Antibody Fv mutants against ribosomal protein eL30

The target is the eukaryotic large ribosomal subunit protein eL30: MVATKKTKKSTDNINNKLQLVMKSGKYTLGYKTVLRTLRNSKSKLVIIANNCPPLRKSEIEYYAMLAKVTVHHFHGNNVDLGTACGKYFRVCCLSIIDPGDSDIIKTTPGEQ

The starting Fv, with heavy (H:) and light (L:) chains each numbered sequentially: VH: QITLKESGPTLVKPTQTLTLTCTVSGFSLTSYFVHWIRQPPGKALEWLGVILPDGDTRYNAAFMSRLTITKDNSKNQVVLTMNNMDPVDTATYYCARDDINIYGLDYWGQGTLVTVSS VL: DIQMTQSPSSLSASVGDRVTITCKASQDYDINIAWYQQKPGKAPKLLIYDETTLFTGVPDRFSGSGYGTDFTFTISSLQPEDIATYFCQQDYEGKLTFGQGTKLEIK

Folding the sequences together gives this model.
Amino acid sequence: MVATKKTKKSTDNINNKLQLVMKSGKYTLGYKTVLRTLRNSKSKLVIIANNCPPLRKSEIEYYAMLAKVTVHHFHGNNVDLGTACGKYFRVCCLSIIDPGDSDIIKTTPGEQ
Amino acid sequence: QITLKESGPTLVKPTQTLTLTCTVSGFSLTSYFVHWIRQPPGKALEWLGVILPDGDTRYNAAFMSRLTITKDNSKNQVVLTMNNMDPVDTATYYCARDDINIYGLDYWGQGTLVTVSS
Amino acid sequence: DIQMTQSPSSLSASVGDRVTITCKASQDYDINIAWYQQKPGKAPKLLIYDETTLFTGVPDRFSGSGYGTDFTFTISSLQPEDIATYFCQQDYEGKLTFGQGTKLEIK
Repeated sequence: MVATKKTKKSTDNINNKLQLVMKSGKYTLGYKTVLRTLRNSKSKLVIIANNCPPLRKSEIEYYAMLAKVTVHHFHGNNVDLGTACGKYFRVCCLSIIDPGDSDIIKTTPGEQ
Repeated sequence: QITLKESGPTLVKPTQTLTLTCTVSGFSLTSYFVHWIRQPPGKALEWLGVILPDGDTRYNAAFMSRLTITKDNSKNQVVLTMNNMDPVDTATYYCARDDINIYGLDYWGQGTLVTVSS
Repeated sequence: DIQMTQSPSSLSASVGDRVTITCKASQDYDINIAWYQQKPGKAPKLLIYDETTLFTGVPDRFSGSGYGTDFTFTISSLQPEDIATYFCQQDYEGKLTFGQGTKLEIK
């Protein structure tokens, strides 16, 4: 995969919105719980790291399409996404259930 | 070529502090996780802890009161310090690399046997 | 913390047999599973990561599967060089736990 540096500012903006979700909203981190939120219709937005395993990524995209939930492909790897969530561990994907005070749902580009 | 090698004393007396050094080559400690794992003779592998690229650490709860992992990125060294050694701590000690793209320990050192006895 | 219960603890099989080893996690957490082979006197070698993905250079007779708390490692056709102890390992939020191991012997 080839990443361009021209998208850095968009990535930085989403990091701030993610931090606000972590402080004031509801979310899950990790592949299994993301799928669960899609199956239970609780997800509002899914974010996937650029190094999420292809099979897992495809499955998340499929369930997100069925649930009509936007998928944002994060411009960073699972370490970068973990850091954006304020975590000490890698995050390959996450689901936002309640954005809290963040406008991340309305302002994050992605696919349904 | 990616390598990890454990070095340090092979004999430690009860109550003493064990210090082991993992010297790495072929990758940067600023980009990869390094774990410490031990294996008592004839027994299962036991995870001790991990140091992250940014220097944060995580420890097995059973050992966290006496375990410290540090590193020097410029020297390619990860250091395990374990206080108050007991004969039950006799084991082969390994360091291992964790790639950010997988959830698995892809390269291991050869291990060093540490015996704790009077 | 998560406990990993691996079974069986030992296993004898003939060359060409299908071999199955299981690991059960104590809780239904969002965990990542890896499988390792360890030959006597050697460090473990990674075989499978992310439950099902073969590590580079690992023969395709090795496979992994699982869902929820139940994870399975399979050797489709046992070879003489597969004599080893096999370990599962979970990764939950950067903390690892190994199963007790399965010693595999050839009849």

All structures and binding outcomes here come from computational prediction, not measurement.

Q: Does L:D30→N, in CDR-L1, reduce the binder's predicted affinity for the target?

A: Yes, it reduces it greatly. L:D30 lies against target G30, K32 and T33, and hydrogen-bonds to T33 and the backbone of Y31, K32 and T33. The asparagine mutant cannot be placed with confidence. A carboxylate probably suits this run of backbone NH groups better than a neutral amide does. The starting Fv remains the working design.

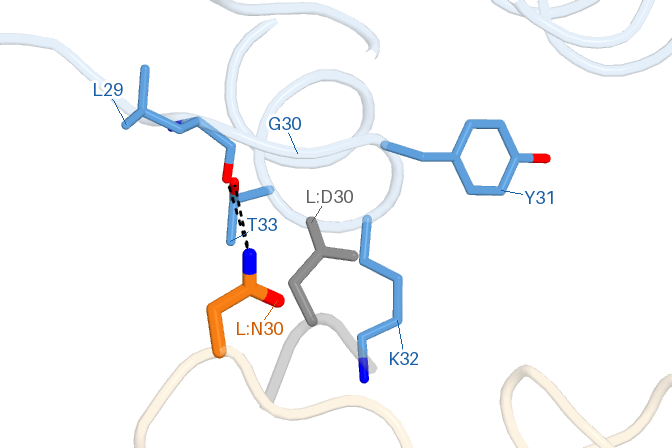
L:D30→N with target L29, G30, Y31, K32 and T33, showing the old side chain in gray, the new one in orange and the target in blue. The close-ups each come from a single predicted structure, whose polar contacts are dashed; only those that persist from model to model count as bonds in the text.

Q: Does H:D99→S, in CDR-H3, make the Fv bind the target better?

A: No, it is predicted to bind worse. H:D99 hydrogen-bonds to target R90 through its backbone, and with serine no reliable binding mode emerges. Serine has the same backbone atoms, so the aspartate side chain may help indirectly, through charge or loop shape.

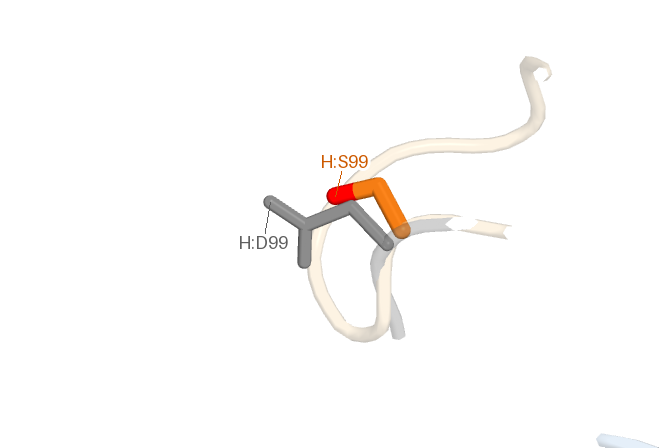
H:D99→S, with no target residue near enough to show.

Q: Is complex formation favoured or disfavoured by L:Y29→G, in CDR-L1?

A: Favoured, according to the prediction. The tyrosine's backbone hydrogen-bonds to target K32, whereas glycine has no consistent contact, and the bond from L:N32 to target R56 also goes. These losses do not explain the gain, though removing a bulky ring may let the loop settle more comfortably. This mutant becomes the working design.

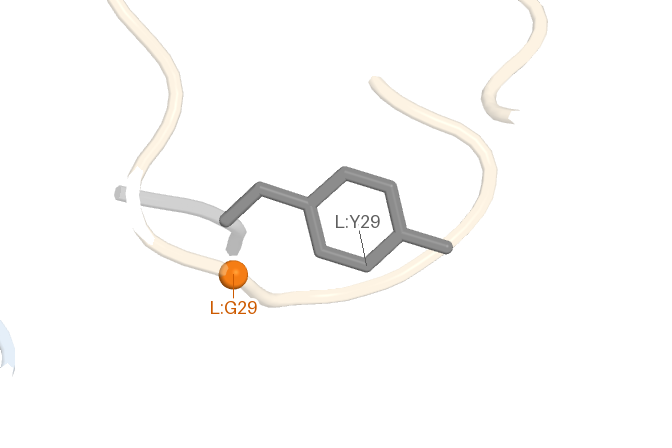
L:Y29→G, with no target residue within drawing range.

Q: Is the CDR-H3 mutant H:D98→S worse at binding than the working design?

A: Yes, it is predicted to be far worse. H:D98 forms a salt bridge with target R90. Serine is shorter and uncharged, and the modelled complex becomes uncertain, which suggests that the charge pair is an anchor.

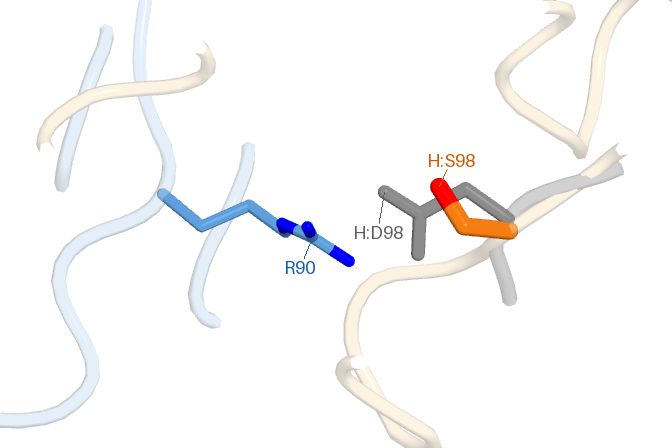
H:D98→S laid onto the earlier design's pose, beside target R90.

Q: Would you expect L:E93→I, in CDR-L3, to improve, impair or maintain binding?

A: It is expected to impair binding severely. Glutamate rests against target F89, while the isoleucine mutant has no dependable placement. A hydrophobic residue might seem a natural partner for phenylalanine, but branching near the backbone or loss of the charge may outweigh that.

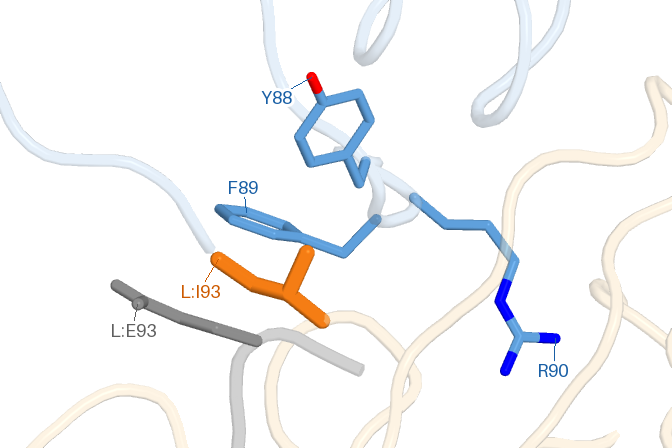
L:E93→I laid onto the earlier design's pose, with target Y88, F89 and R90.

Q: Does L:N32→Y, in CDR-L1, reduce affinity for the target?

A: No, it raises the predicted affinity. In the working design, asparagine only grazes target R56. Tyrosine hydrogen-bonds to the backbone of target Y31, and the backbone of L:D50 gains a bond to target R56, although L:D30 no longer rests against target K32. The longer side chain seems to reach a partner that asparagine cannot. The mutation is carried forward with L:Y29→G.

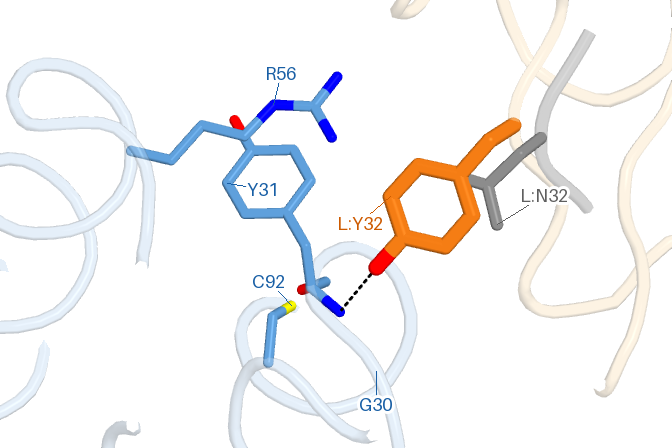
L:N32→Y among target G30, Y31, R56 and C92.

Q: Does H:N101→H, in CDR-H3, make the Fv bind better?

A: No, computed binding is much worse. Asparagine hydrogen-bonds to target N51, whereas histidine merely sits against it, and the bond between L:D50 and target R56 disappears. The larger ring probably cannot put its polar atoms where the amide does.

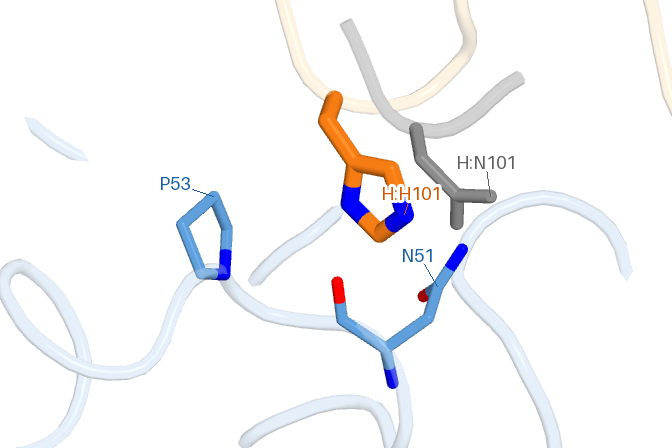
H:N101→H next to target N51 and P53.

Q: Is complex formation favoured or disfavoured by H:D98→G?

A: Strongly disfavoured in the model. Glycine gives up the salt bridge to target R90, and the binder shifts. H:F33 leaves target V79 and R90, and H:D99 loses its backbone bond to R90. H:L52, H:P53 and H:D54 come to lie against target Y88, but this apparently cannot make up for a looser hold on the arginine.

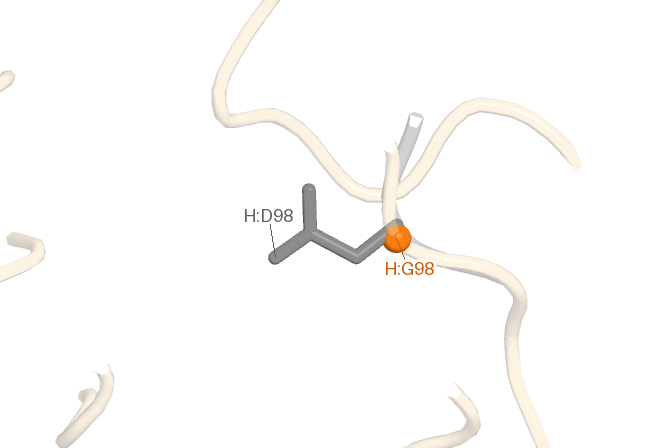
H:D98→G, with the old binder laid onto the new pose and no target residue close enough to draw.

Q: Is the H:D99→Q mutant worse at binding than the working design?

A: Yes, its predicted binding is worse. Glutamine keeps the backbone hydrogen bond to target R90, but L:D50 loses its bond to target R56. Both serine and glutamine remove a negative charge here, so that charge may be useful against this basic surface even without a salt bridge.

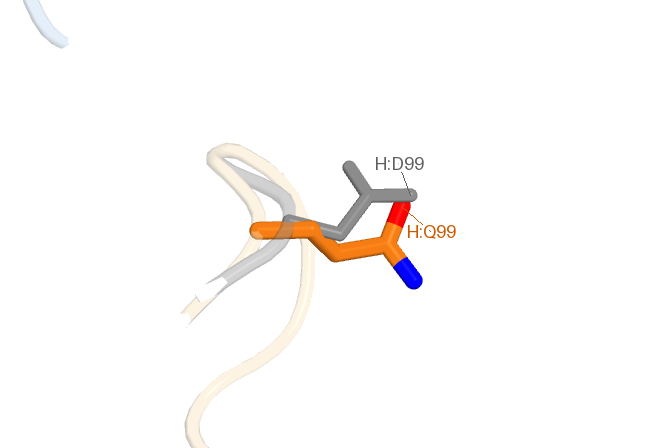
H:D99→Q, with no target residue near enough to appear.

Q: Is H:N101→D likely to improve, impair or maintain binding?

A: It is predicted to impair binding. Aspartate preserves the hydrogen bond to target N51, and H:L52 gains contact with target Y88, but the bond from L:D50 to target R56 is lost. The local contact does not explain the drop. Taken with histidine, the result suggests a preference for a small, neutral amide.

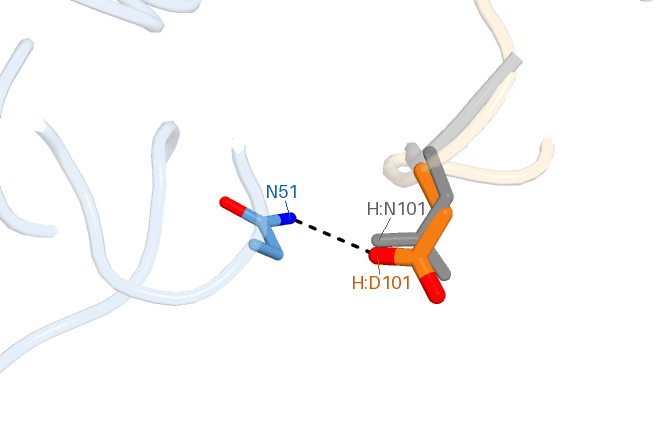
H:N101→D beside target N51.

Q: Does H:R58→K, in CDR-H2, reduce the binder's affinity?

A: Yes, predicted affinity falls. Arginine lies against target Y88, which lysine hardly reaches. The charge is unchanged, so the broad, flat guanidinium group is probably what suits the aromatic ring.

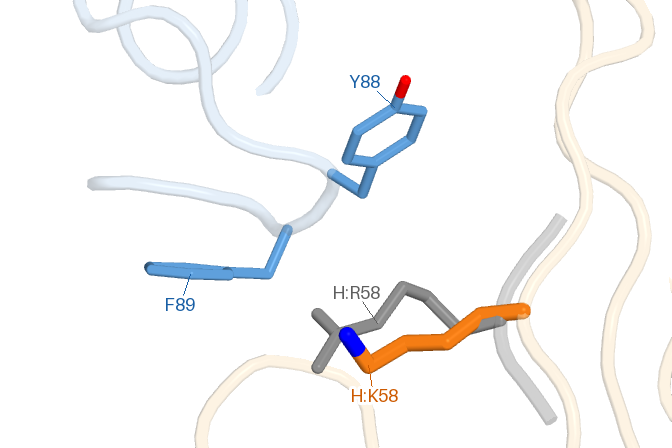
H:R58→K with target Y88 and F89.

Q: With L:Y32 now in the working design, does L:E93→I make the Fv bind better?

A: No, it is again predicted to bind far worse. Glutamate's contact with target F89 gives way to a complex that cannot be modelled confidently. The improvement in CDR-L1 evidently does not make this CDR-L3 position tolerant of isoleucine.

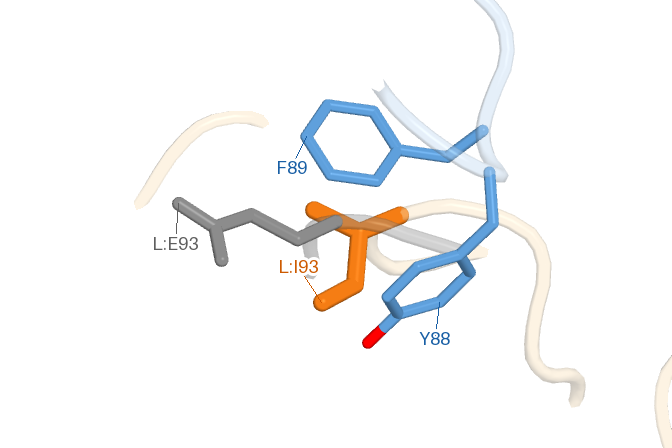
L:E93→I near target Y88 and F89.

Q: Is complex formation favoured or disfavoured by L:Y32→W?

A: Heavily disfavoured, by prediction. Tyrosine hydrogen-bonds to the backbone of target Y31, while the tryptophan mutant finds no convincing fit. Tryptophan lacks the hydroxyl and is wider, so it may both forfeit the bond and crowd the site.

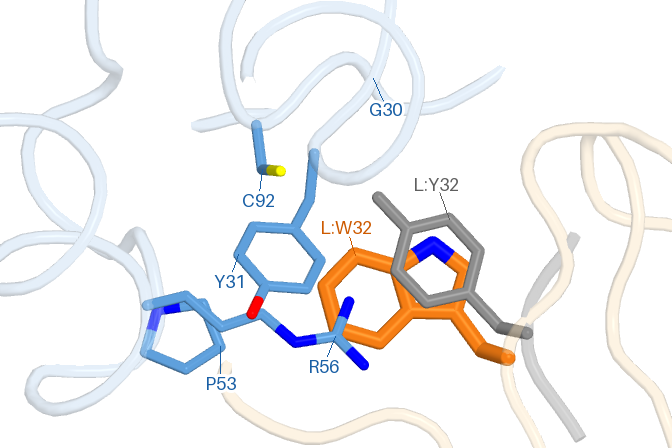
L:Y32→W among target G30, Y31, P53, R56 and C92.

Q: Is the L:G29→W mutant worse at binding than the working design?

A: Yes, far worse in the prediction. Glycine only brushes target K32, and with tryptophan the binder's position is uncertain. Glycine also outperforms tyrosine here, so the loop probably needs room or flexibility more than an aromatic surface.

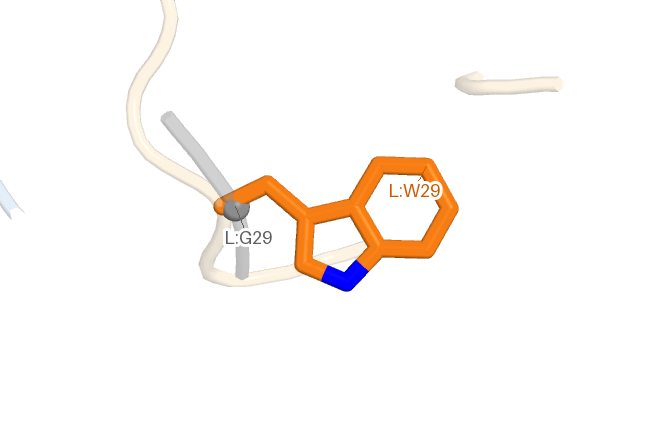
L:G29→W laid onto the earlier design's pose, with no target residue in drawing range.

Q: Would you expect H:R58→F to improve, impair or maintain binding?

A: It is expected to leave binding about the same. Phenylalanine lies against target Y88, as arginine does. This supports the idea that a flat face matters more here than a positive charge. The working design keeps arginine.

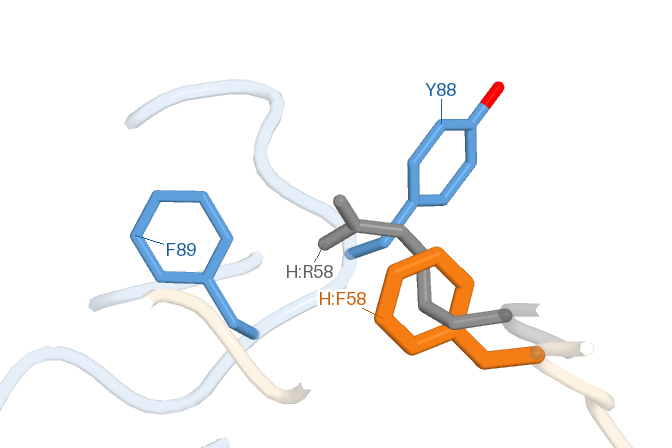
H:R58→F with target Y88 and F89.

Q: Does H:D56→N, in CDR-H2, reduce affinity for the target?

A: No, it raises the computed affinity. Both residues rest against target Y88, and with asparagine H:L52 joins them. A neutral amide may be easier to bury beside the ring than a carboxylate, letting the loop sit closer. The mutation enters the working design.

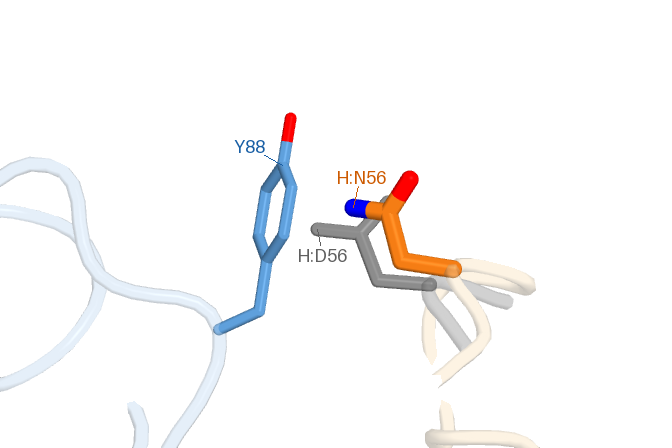
H:D56→N beside target Y88.

Q: Does H:R58→W make the Fv bind better?

A: No, modelled binding is worse. Arginine now both lies against target Y88 and hydrogen-bonds to its backbone. Tryptophan spreads across target Y88, F89 and R90 but lacks that bond, while H:N56 loses contact with Y88 and L:D50 loses its bond to target R56. Though flat, the double ring may be too large for its neighbours to stay in place.

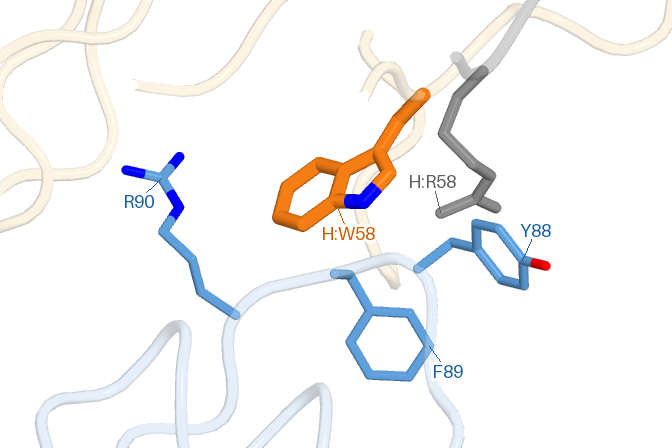
H:R58→W with target Y88, F89 and R90.

The best design overall combines L:Y29→G, L:N32→Y and H:D56→N. Its interface is modelled with confidence, and it is predicted to bind far better than the starting Fv.

Its sequence: VH: QITLKESGPTLVKPTQTLTLTCTVSGFSLTSYFVHWIRQPPGKALEWLGVILPDGNTRYNAAFMSRLTITKDNSKNQVVLTMNNMDPVDTATYYCARDDINIYGLDYWGQGTLVTVSS VL: DIQMTQSPSSLSASVGDRVTITCKASQDGDIYIAWYQQKPGKAPKLLIYDETTLFTGVPDRFSGSGYGTDFTFTISSLQPEDIATYFCQQDYEGKLTFGQGTKLEIK

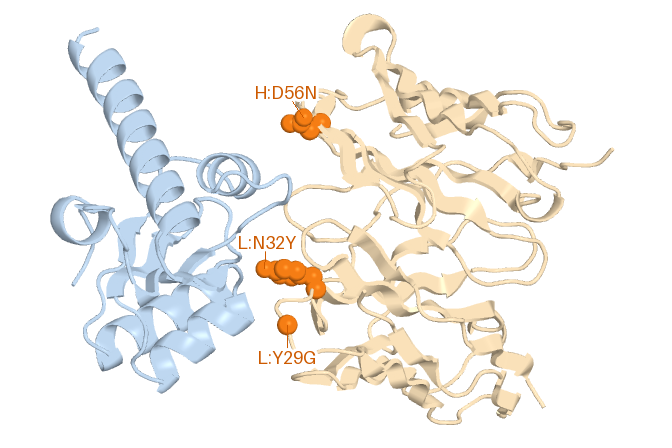
The whole final complex, with the target in pale blue, the binder in pale orange and side chains that differ from the start as orange spheres.

The predictions favour a binder that meets this target's arginines with acidic side chains. Target R90 is central, pairing with H:D98 and L:D91 while H:F33, H:I100 and H:Y103 surround it. L:D28 pairs with target R36, and L:E51 with target R56. Aspartate is also preferred at L:30, facing the backbone of target Y31 and K32, and at H:99, while glutamate is preferred at L:93 beside target F89.

Elsewhere, the predictions favour a close match of size and polarity: glycine at L:29, tyrosine at L:32, and neutral asparagines at H:101 and H:56, facing target N51 and Y88 respectively. H:58 does best with a flat side chain of moderate size, arginine or phenylalanine, against target Y88. The changes to avoid are removing the acids at H:98, H:99, L:30 or L:93, putting histidine or aspartate at H:101 or lysine at H:58, and introducing tryptophan at L:29, L:32 or H:58.